# Reshaping a nanobody against an anti-sigma F factor antagonist

The starting design was a nanobody that sat on a largely helical patch of its target, an anti-sigma F factor antagonist, mainly through CDR2 and CDR3. However plausible, the structures and binding effects described here were computed, not measured.

Target: MNLEFCKKGNILIITLCGELDHNSAEEVRVRVDDRIDRDNIKKAVLDFSRVTFMDSSGIGAVLGRYKKLSNKGGMLCIAMPNKNVSRIFELAGLYKIIKNYDTVDEAVRCI

Starting nanobody: EVQLVESGGGLVEAGGSLRLSCVASGLTSGLSIMAWFRQVPGQEREFVSHILGAGGLTYYADSVKGRFTISRDNAKNAMYLQMNELKPDDTAVYYCAAGRRLSAEMLSVSGYRFWGQGTQVTVSS

A model of the two together, with the target as the first chain:
């Protein structure tokens, strides 16, 4: 799992590359939380465009980051999950609480 | 190995309510998802609802939305289905199911490794 961070204004763009699973979820949690705390981030976009696979550990990592930002009065959204990942998010019920966007630019405009 | 035991089935008049329980035992750590399915004789098992361990996220079949509520108590290794406004079409054997991994097959029997033996729910008109 590779992580890339980019800021657009006060919004952190977190690009996930690879598989978001049991092996990588803890690394994602640690590195994302560190960056959020270091830069006092309140709004973030998780860019899923390069995520190839995701399991239940990945859902937990996403929910944890959502809760962290919500507790700070901020928000988290998802952009560009592939068809399989998006179906897992929908069937798990995640889209009831976290918005999904077709592009990162759209996500940034809406949050 | 995980063992699932359902309870709470019975006979109820249309418009009534029942609460089903499923208790998991054995190696229950890492059950990422638990679900209810139901089966009418001569038909395939039909998805009813599931609940994730993480975040308590839920999903319902359209036929039960607004009437059924799934919940989970991870400390007791238990899952529940509160069934309100029951209809004769809800008559079936209800099965508890569980899995350790999520997949795109979460709405089908193939998405779940562990199964209970079922509890009968009968809704009379």
């Amino acid at each position: 799992m590779n992580l890339e961070f980019c800021k657009k204004g006060n919004i952190l763009i977190i690009t996930l590359c690879g598989e978001l699973d049991h092996n990588s979820a803890e690394e994602v949690r640690v590195r994302v939380d560190d960056r959020i705390d270091r830069d006092n981030i309140k709004k973030a976009v998780l860019d899923f465009s390069r995520v190839t696979f995701m399991d239940s550990s990945g859902i937990g990592a996403v929910l944890g980051r959502y809760k962290k930002l919500s507790n700070k009065g901020g928000m988290l959204c998802i952009a560009m999950p592939n068809k399989n990942v998006s179906r897992i998010f929908e069937l798990a019920g995640l889209y009831k609480i976290i918005k999904n966007y077709d592009t990162v630019d759209e996500a940034v405009r809406c949050i | 190995e995980v063992q699932l035991v359902e309870s709470g089935g019975g006979l109820v008049e249309a418009g009534g309510s029942l609460r089903l329980s499923c208790v998991a035992s054995g190696l229950t750590s890492g059950l990422s998802i638990m679900a209810w399915f139901r089966q009418v004789p001569g038909q395939e098992r039909e998805f009813v609802s599931h609940i994730l361990g993480a975040g308590g996220l839920t999903y319902y079949a359209d036929s039960v939305k607004g009437r059924f509520t799934i919940s989970r108590d991870n400390a007791k290794n238990a899952m529940y289905l509160q069934m309100n406004e029951l209809k004769p079409d809800d008559t079936a054997v209800y099965y508890c199911a569980a899995g350790r991994r999520l997949s795109a097959e979460m709405l089908s029997v193939s998405g779940y490794r562990f199964w209970g033996q079922g509890t009968q729910v009968t809704v009379s008109s």

Numbering is sequential along each chain rather than by an antibody scheme, and residues are the nanobody's unless assigned to the target.

In CDR2, Leu52 rested on target Ala92, Leu57 covered target Leu63, Ala92, Gly93 and Leu94, and Tyr59 lay against target Glu90 and Leu91. In CDR3, Leu102 met target Ser56 and Ile59, Met106 spanned target Ile88 and Leu91, and Leu107 shared that leucine. Hydrogen bonds joined Ser32 of CDR1 to target Ser56, His50 to the target's Leu91 backbone, and the Thr58 backbone to target Lys96.

Each mutant was made from, and compared with, the working design, meaning the best so far.

## Alanine 104 to aspartate, methionine 106 to leucine

Asp104 with Leu106 was predicted to be strongly deleterious. Ala104 had grazed target Arg87, Ile88 and Leu91, while Met106 packed against the latter two. The mutant had no reliable pose, so a penalty for charge beside this hydrophobic patch was only a guess.

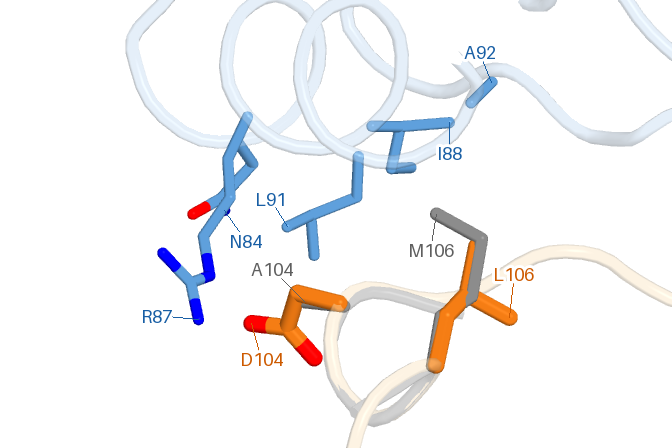
Alanine 104 to aspartate and methionine 106 to leucine near target Arg87, Ile88 and Leu91, with old side chains gray, new ones orange and target residues blue. Throughout, dashed lines are the polar contacts of just the one model drawn; some don't hold up in repeat predictions, and the text doesn't count them.

## Leucine 52 to phenylalanine, glycine 55 to arginine

Phe52 and Arg55 together were expected to reduce affinity sharply. Leu52 had rested on target Ala92, and Gly55 had just reached target Leu63. Added bulk may have crowded CDR2, but the mutant could not be placed confidently.

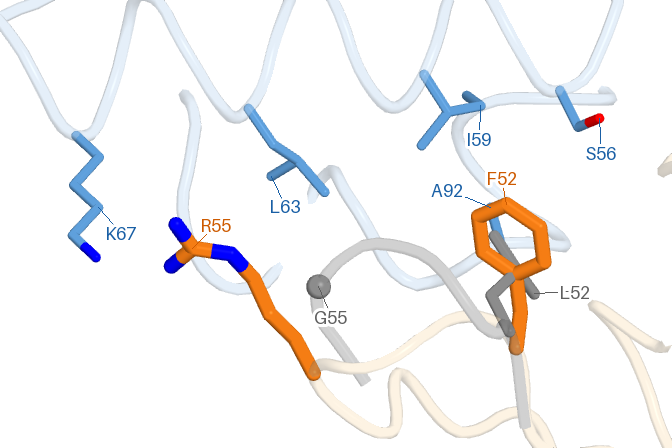
Leucine 52 to phenylalanine and glycine 55 to arginine, with target Ile59, Leu63 and Ala92.

## Leucine 52 to valine, leucine 102 to glycine

Trimming to Val52 and Gly102 was predicted to be highly deleterious. The leucines had covered target Ala92, Ser56 and Ile59. No dependable pose emerged, plausibly because both loops gave up hydrophobic surface.

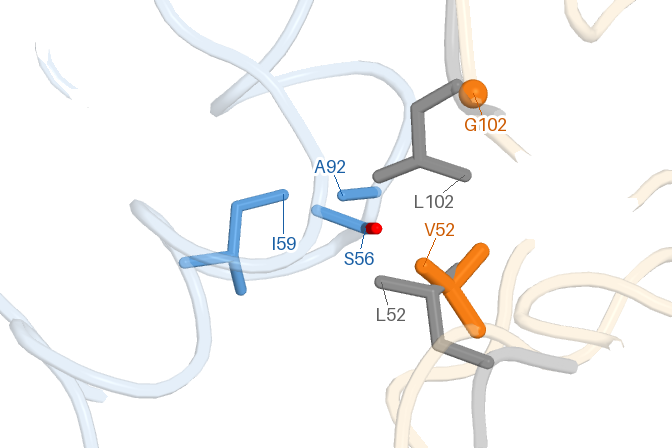
Leucine 52 to valine and leucine 102 to glycine, overlaid on the earlier pose by target Ser56, Ile59 and Ala92.

## Glycine 55 to serine, serine 103 to proline

The Ser55 and Pro103 pair was expected to reduce affinity. The original residues had only brushed target Leu63 and Ile88, respectively. Both swaps restricted the backbone and might have distorted the loops, though the pose was uncertain.

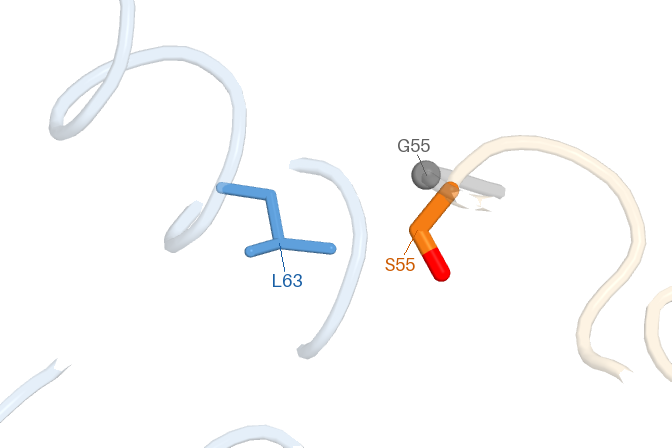
Glycine 55 to serine beside target Leu63.

## Leucine 102 to isoleucine, leucine 107 to tyrosine

For Ile102 with Tyr107, a strongly deleterious effect was predicted. Leu102 had fitted against target Ser56 and Ile59, and Leu107 against target Leu91. The new contacts were unresolved, but hydrophobic character alone seemed insufficient.

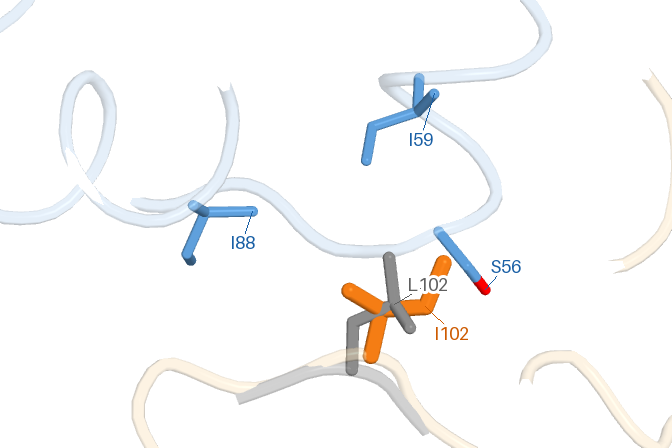
Leucine 102 to isoleucine, overlaid on the earlier pose by target Ser56, Ile59 and Ile88.

## Threonine 58 to isoleucine

Ile58 alone was predicted to be deleterious and gave no trustworthy pose. Thr58 had bonded to target Lys96 through its backbone, which isoleucine could also offer, so that contact did not explain the result.

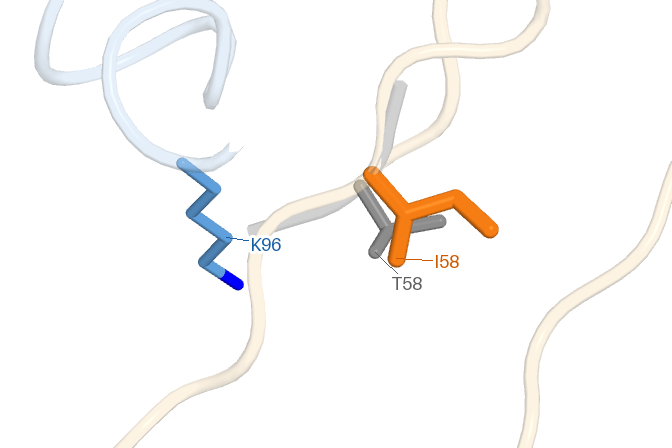
Threonine 58 to isoleucine beside target Lys96.

## Glycine 53 to threonine, serine 103 to threonine

Threonines at 53 and 103 were expected to enhance affinity, and both entered the working design. Position 53 still had no stable target contact, and 103 still skimmed target Ile88. However, Ala54 now packed against target Ile59, suggesting that the pair had indirectly adjusted how the loops sat.

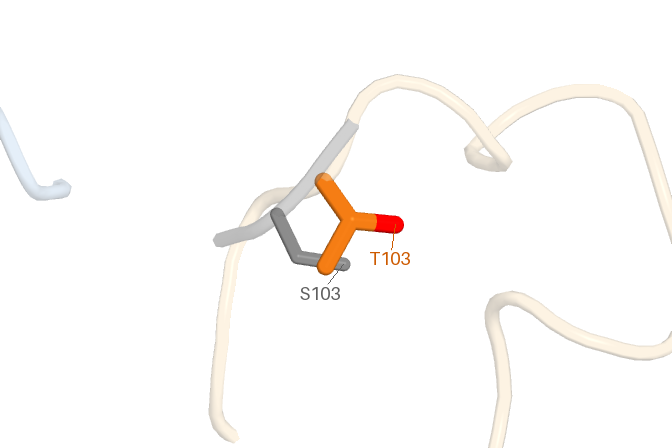
Serine 103 to threonine, with no target residue close enough to draw.

## Alanine 54 to histidine, leucine 57 to phenylalanine

His54 with Phe57 was predicted to be deleterious. Position 54 moved from target Ile59 to Ser56, while Phe57 kept the leucine's partners and added target Ile59. Ser32 and Leu102 gained packing against target Ser56 and Asp55, respectively, but Thr58 lost its backbone bond to target Lys96. The rings may have bought contact at the expense of fit.

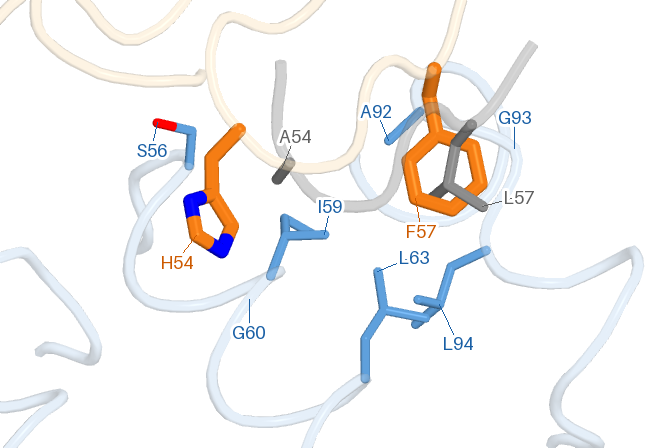
Alanine 54 to histidine and leucine 57 to phenylalanine, with target Ser56, Ile59 and Leu63.

## Methionine 106 to isoleucine, leucine 107 to arginine

Introducing Ile106 and Arg107 was expected to reduce affinity. Position 106 lost target Ile88. Arg107 still lay on target Leu91 and now bonded to its backbone, while His50 switched to the target's Ala92 backbone. Tyr59 gained target Lys96, but Leu52 and Ala54 lost their packing, and Lys65 approached that same positively charged lysine. These costs probably outweighed the gains.

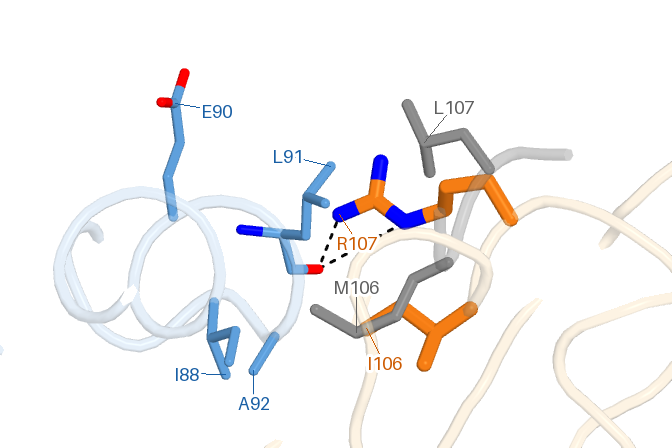
Methionine 106 to isoleucine and leucine 107 to arginine, with target Ile88, Leu91 and Ala92.

## Glycine 55 to arginine, leucine 102 to histidine

The prediction for Arg55 with His102 was strongly deleterious. Gly55 had skirted target Leu63, and Leu102 had covered target Ser56 and Ile59. Polar replacements perhaps suited this mostly nonpolar surface poorly, though no firm pose showed how.

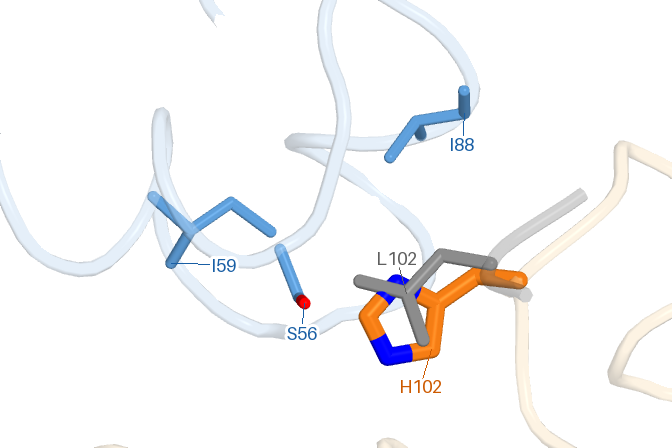
Leucine 102 to histidine, overlaid on the earlier pose by target Ser56, Ile59 and Ile88.

## Glycine 99 to serine, arginine 113 to aspartate

Ser99 with Asp113 was predicted to be beneficial, and both were carried forward. Neither CDR3 position touched the target steadily before or after, so contacts offered no explanation. Altered loop flexibility or overall charge might have contributed.

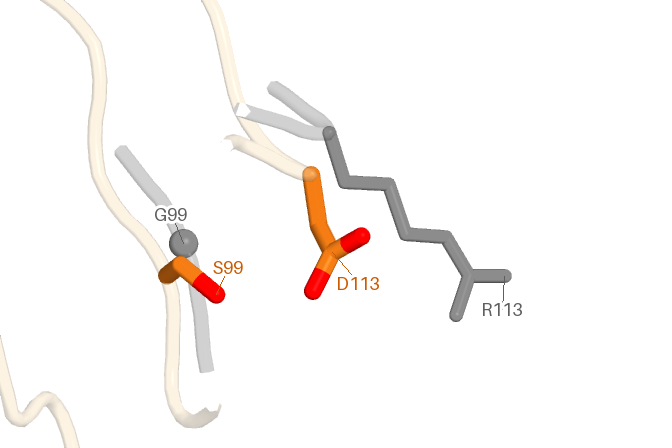
Glycine 99 to serine and arginine 113 to aspartate, with no target residue near enough to show.

## Leucine 102 to threonine, methionine 106 to valine

Thr102 with Val106 was expected to reduce affinity greatly. Leu102 had lain against target Ser56 and Ile59, and Met106 had stretched across target Ile88, Leu91 and Ala92. Shorter side chains that branch near the backbone may have been unable to fill the same spaces, although the mutant's pose was too uncertain to confirm this.

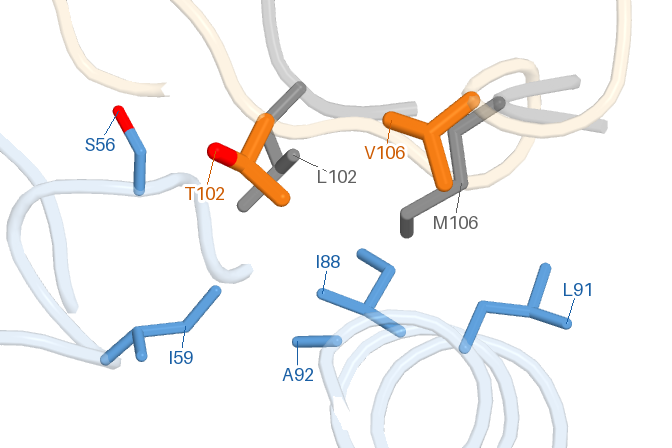
Leucine 102 to threonine and methionine 106 to valine, with target Ser56, Ile59, Ile88 and Leu91.

## Alanine 104 to threonine

Thr104 was expected to enhance affinity and joined the working design. Where alanine had merely grazed target Arg87, Ile88 and Leu91, threonine packed against the arginine. A slightly larger, uncharged side chain apparently bridged the gap. The earlier aspartate had come with a second swap, preventing a direct comparison.

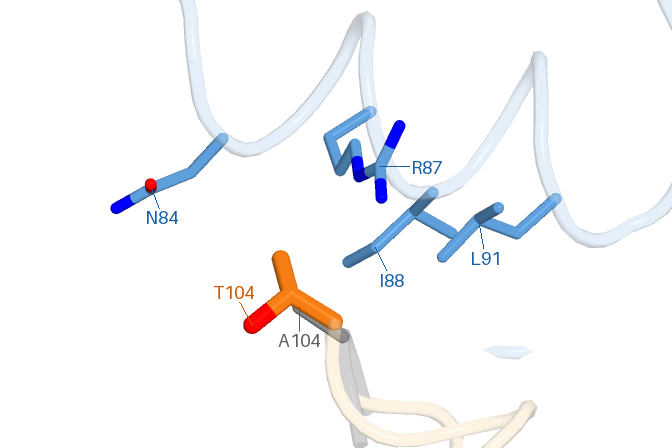
Alanine 104 to threonine among target Asn84, Arg87, Ile88 and Leu91.

## Alanine 54 to aspartate

Asp54 was predicted to be deleterious. Alanine had packed against target Ile59, whereas aspartate only brushed target Ser56, Gly60 and Leu63. His50 picked up target Ala92, but that apparently did not compensate for trading a nonpolar contact for a charge with no evident partner.

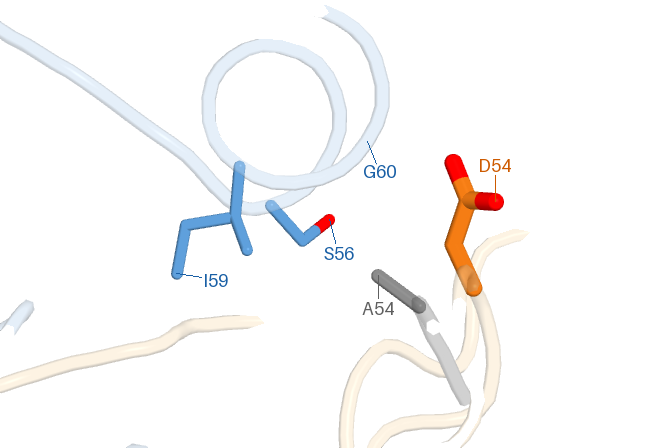
Alanine 54 to aspartate beside target Ser56, Ile59 and Gly60.

## Leucine 52 to tyrosine, glycine 55 to tyrosine

Tyrosines at 52 and 55 were expected to reduce affinity markedly. Leu52 had by now been resting on both target Ile59 and Ala92, with Gly55 at the edge of target Leu63. No convincing pose was found, possibly because two large rings would not fit between CDR2 and the target's helices.

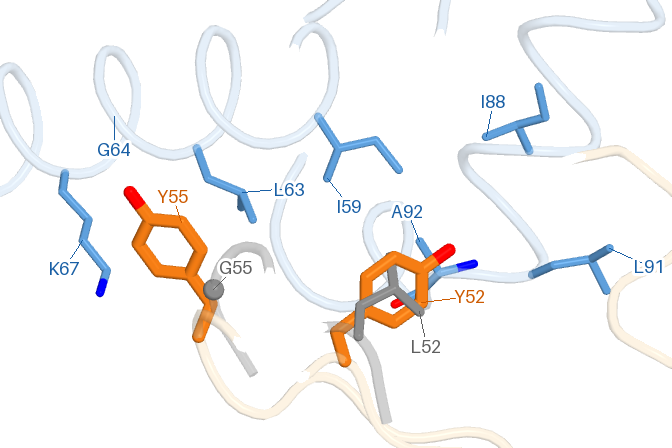
Leucine 52 to tyrosine and glycine 55 to tyrosine, with target Ile59, Leu63, Lys67 and Ala92.

## Leucine 52 to methionine, leucine 57 to phenylalanine

Combining Met52 and Phe57 was predicted to be highly deleterious. Position 52 kept target Ala92 but lost target Ile59. Phe57 added target Ile97 and Thr104 reached target Asn84, yet Ala54 left target Ile59 and Met106 left target Ala92. As in the earlier Phe57 mutant, wider reach came with losses elsewhere, suggesting a poorer overall fit.

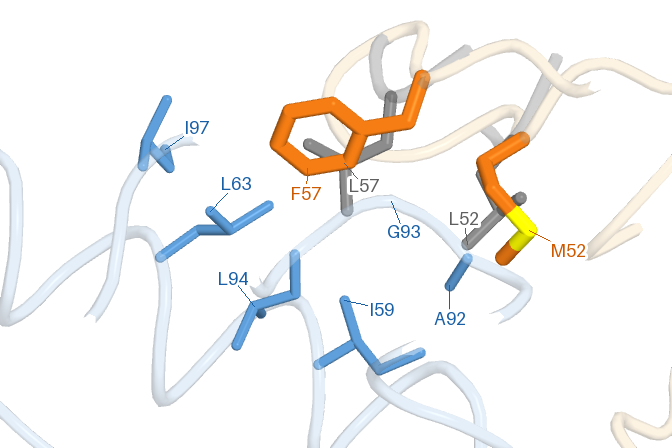
Leucine 52 to methionine and leucine 57 to phenylalanine, with target Ile59, Leu63, Ala92 and Ile97.

## Threonine 103 to alanine

Ala103 alone was expected to reduce affinity sharply. Locally it gave up only a glancing contact with target Ile88. Farther off, Ala54 lost target Ile59 and Met106 lost target Ala92, although His50 gained packing with target Leu91 and Leu102 with target Ile88. Threonine therefore probably mattered more for shaping CDR3 than for touching the target.

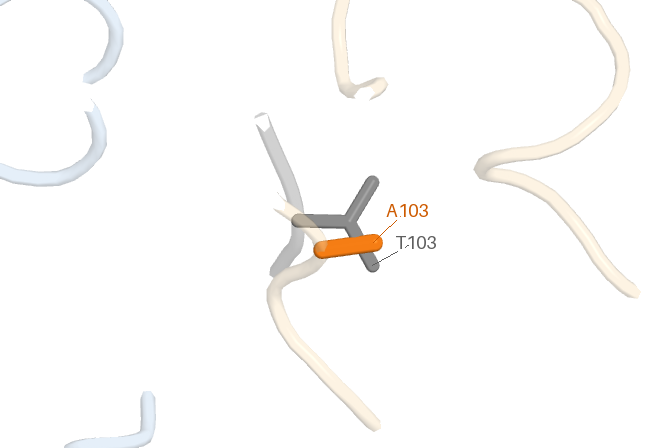
Threonine 103 to alanine, with no target residue within drawing distance.

## Histidine 50 to phenylalanine, alanine 54 to valine

For Phe50 with Val54, the predicted effect was strongly deleterious. Phenylalanine could not reproduce the histidine's hydrogen bond to the target's Leu91 backbone, and valine may have been too bulky where alanine met target Ile59. The pose was unresolved, and neither swap could be singled out.

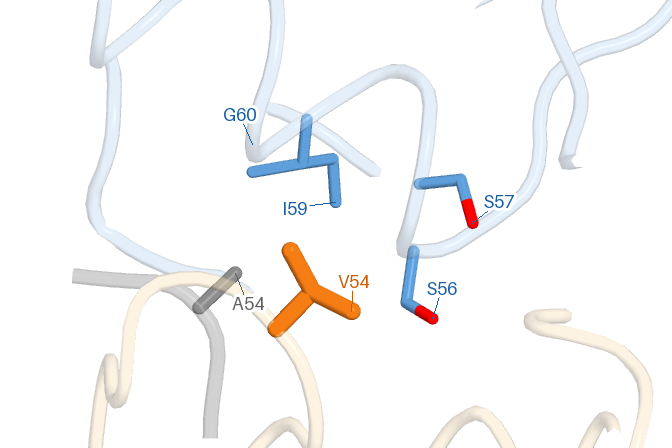
Alanine 54 to valine near target Ser56, Ser57, Ile59 and Gly60.

## Leucine 57 to valine

Shortening position 57 to valine was expected to reduce affinity greatly. It retained target Leu63 and Gly93 but lost target Ala92 and Leu94. His50 gained target Ala92, while Ala54 came away from target Ile59. Leucine's extra carbon seemed necessary to span this hydrophobic patch.

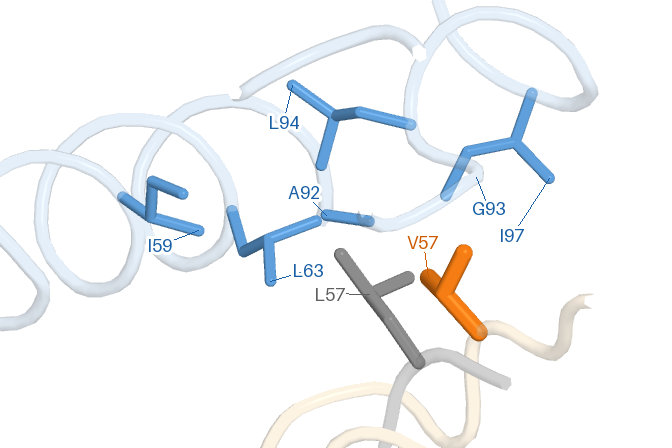
Leucine 57 to valine among target Leu63, Ala92, Gly93 and Leu94.

## The final design and what the target wants

The best design carried five swaps: glycine 53 to threonine, glycine 99 to serine, serine 103 to threonine, alanine 104 to threonine and arginine 113 to aspartate. Together they were expected to enhance affinity greatly over the start, with moderate confidence in the modelled interface.

Final nanobody: EVQLVESGGGLVEAGGSLRLSCVASGLTSGLSIMAWFRQVPGQEREFVSHILTAGGLTYYADSVKGRFTISRDNAKNAMYLQMNELKPDDTAVYYCAASRRLTTEMLSVSGYDFWGQGTQVTVSS

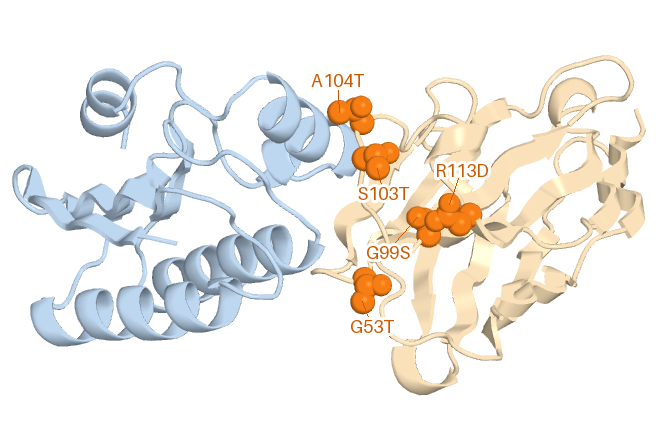
The final complex, with the target pale blue, the nanobody pale orange and side chains that differ from the start as orange spheres.

The predictions favored a closely fitted hydrophobic core: Leu52 on target Ile59 and Ala92, Leu57 spanning target Leu63 and Ala92 through Leu94, Leu102 on target Ser56 and Ile59, and a long, flexible Met106 joining Tyr59 and Leu107 around target Leu91. Hydrogen bonds from Ser32, His50 and the Thr58 backbone completed the interface. At its edges, they preferred small residues at 54 and 55, and threonine at 58, at 103 and at 104, where it reached target Arg87.

They disfavored shortening the core side chains, adding aromatic bulk to CDR2, and placing charge beside target Ile59. Many of those swaps came in pairs, leaving individual blame uncertain, but every predicted gain came from keeping the core residues and changing positions at or beyond the rim.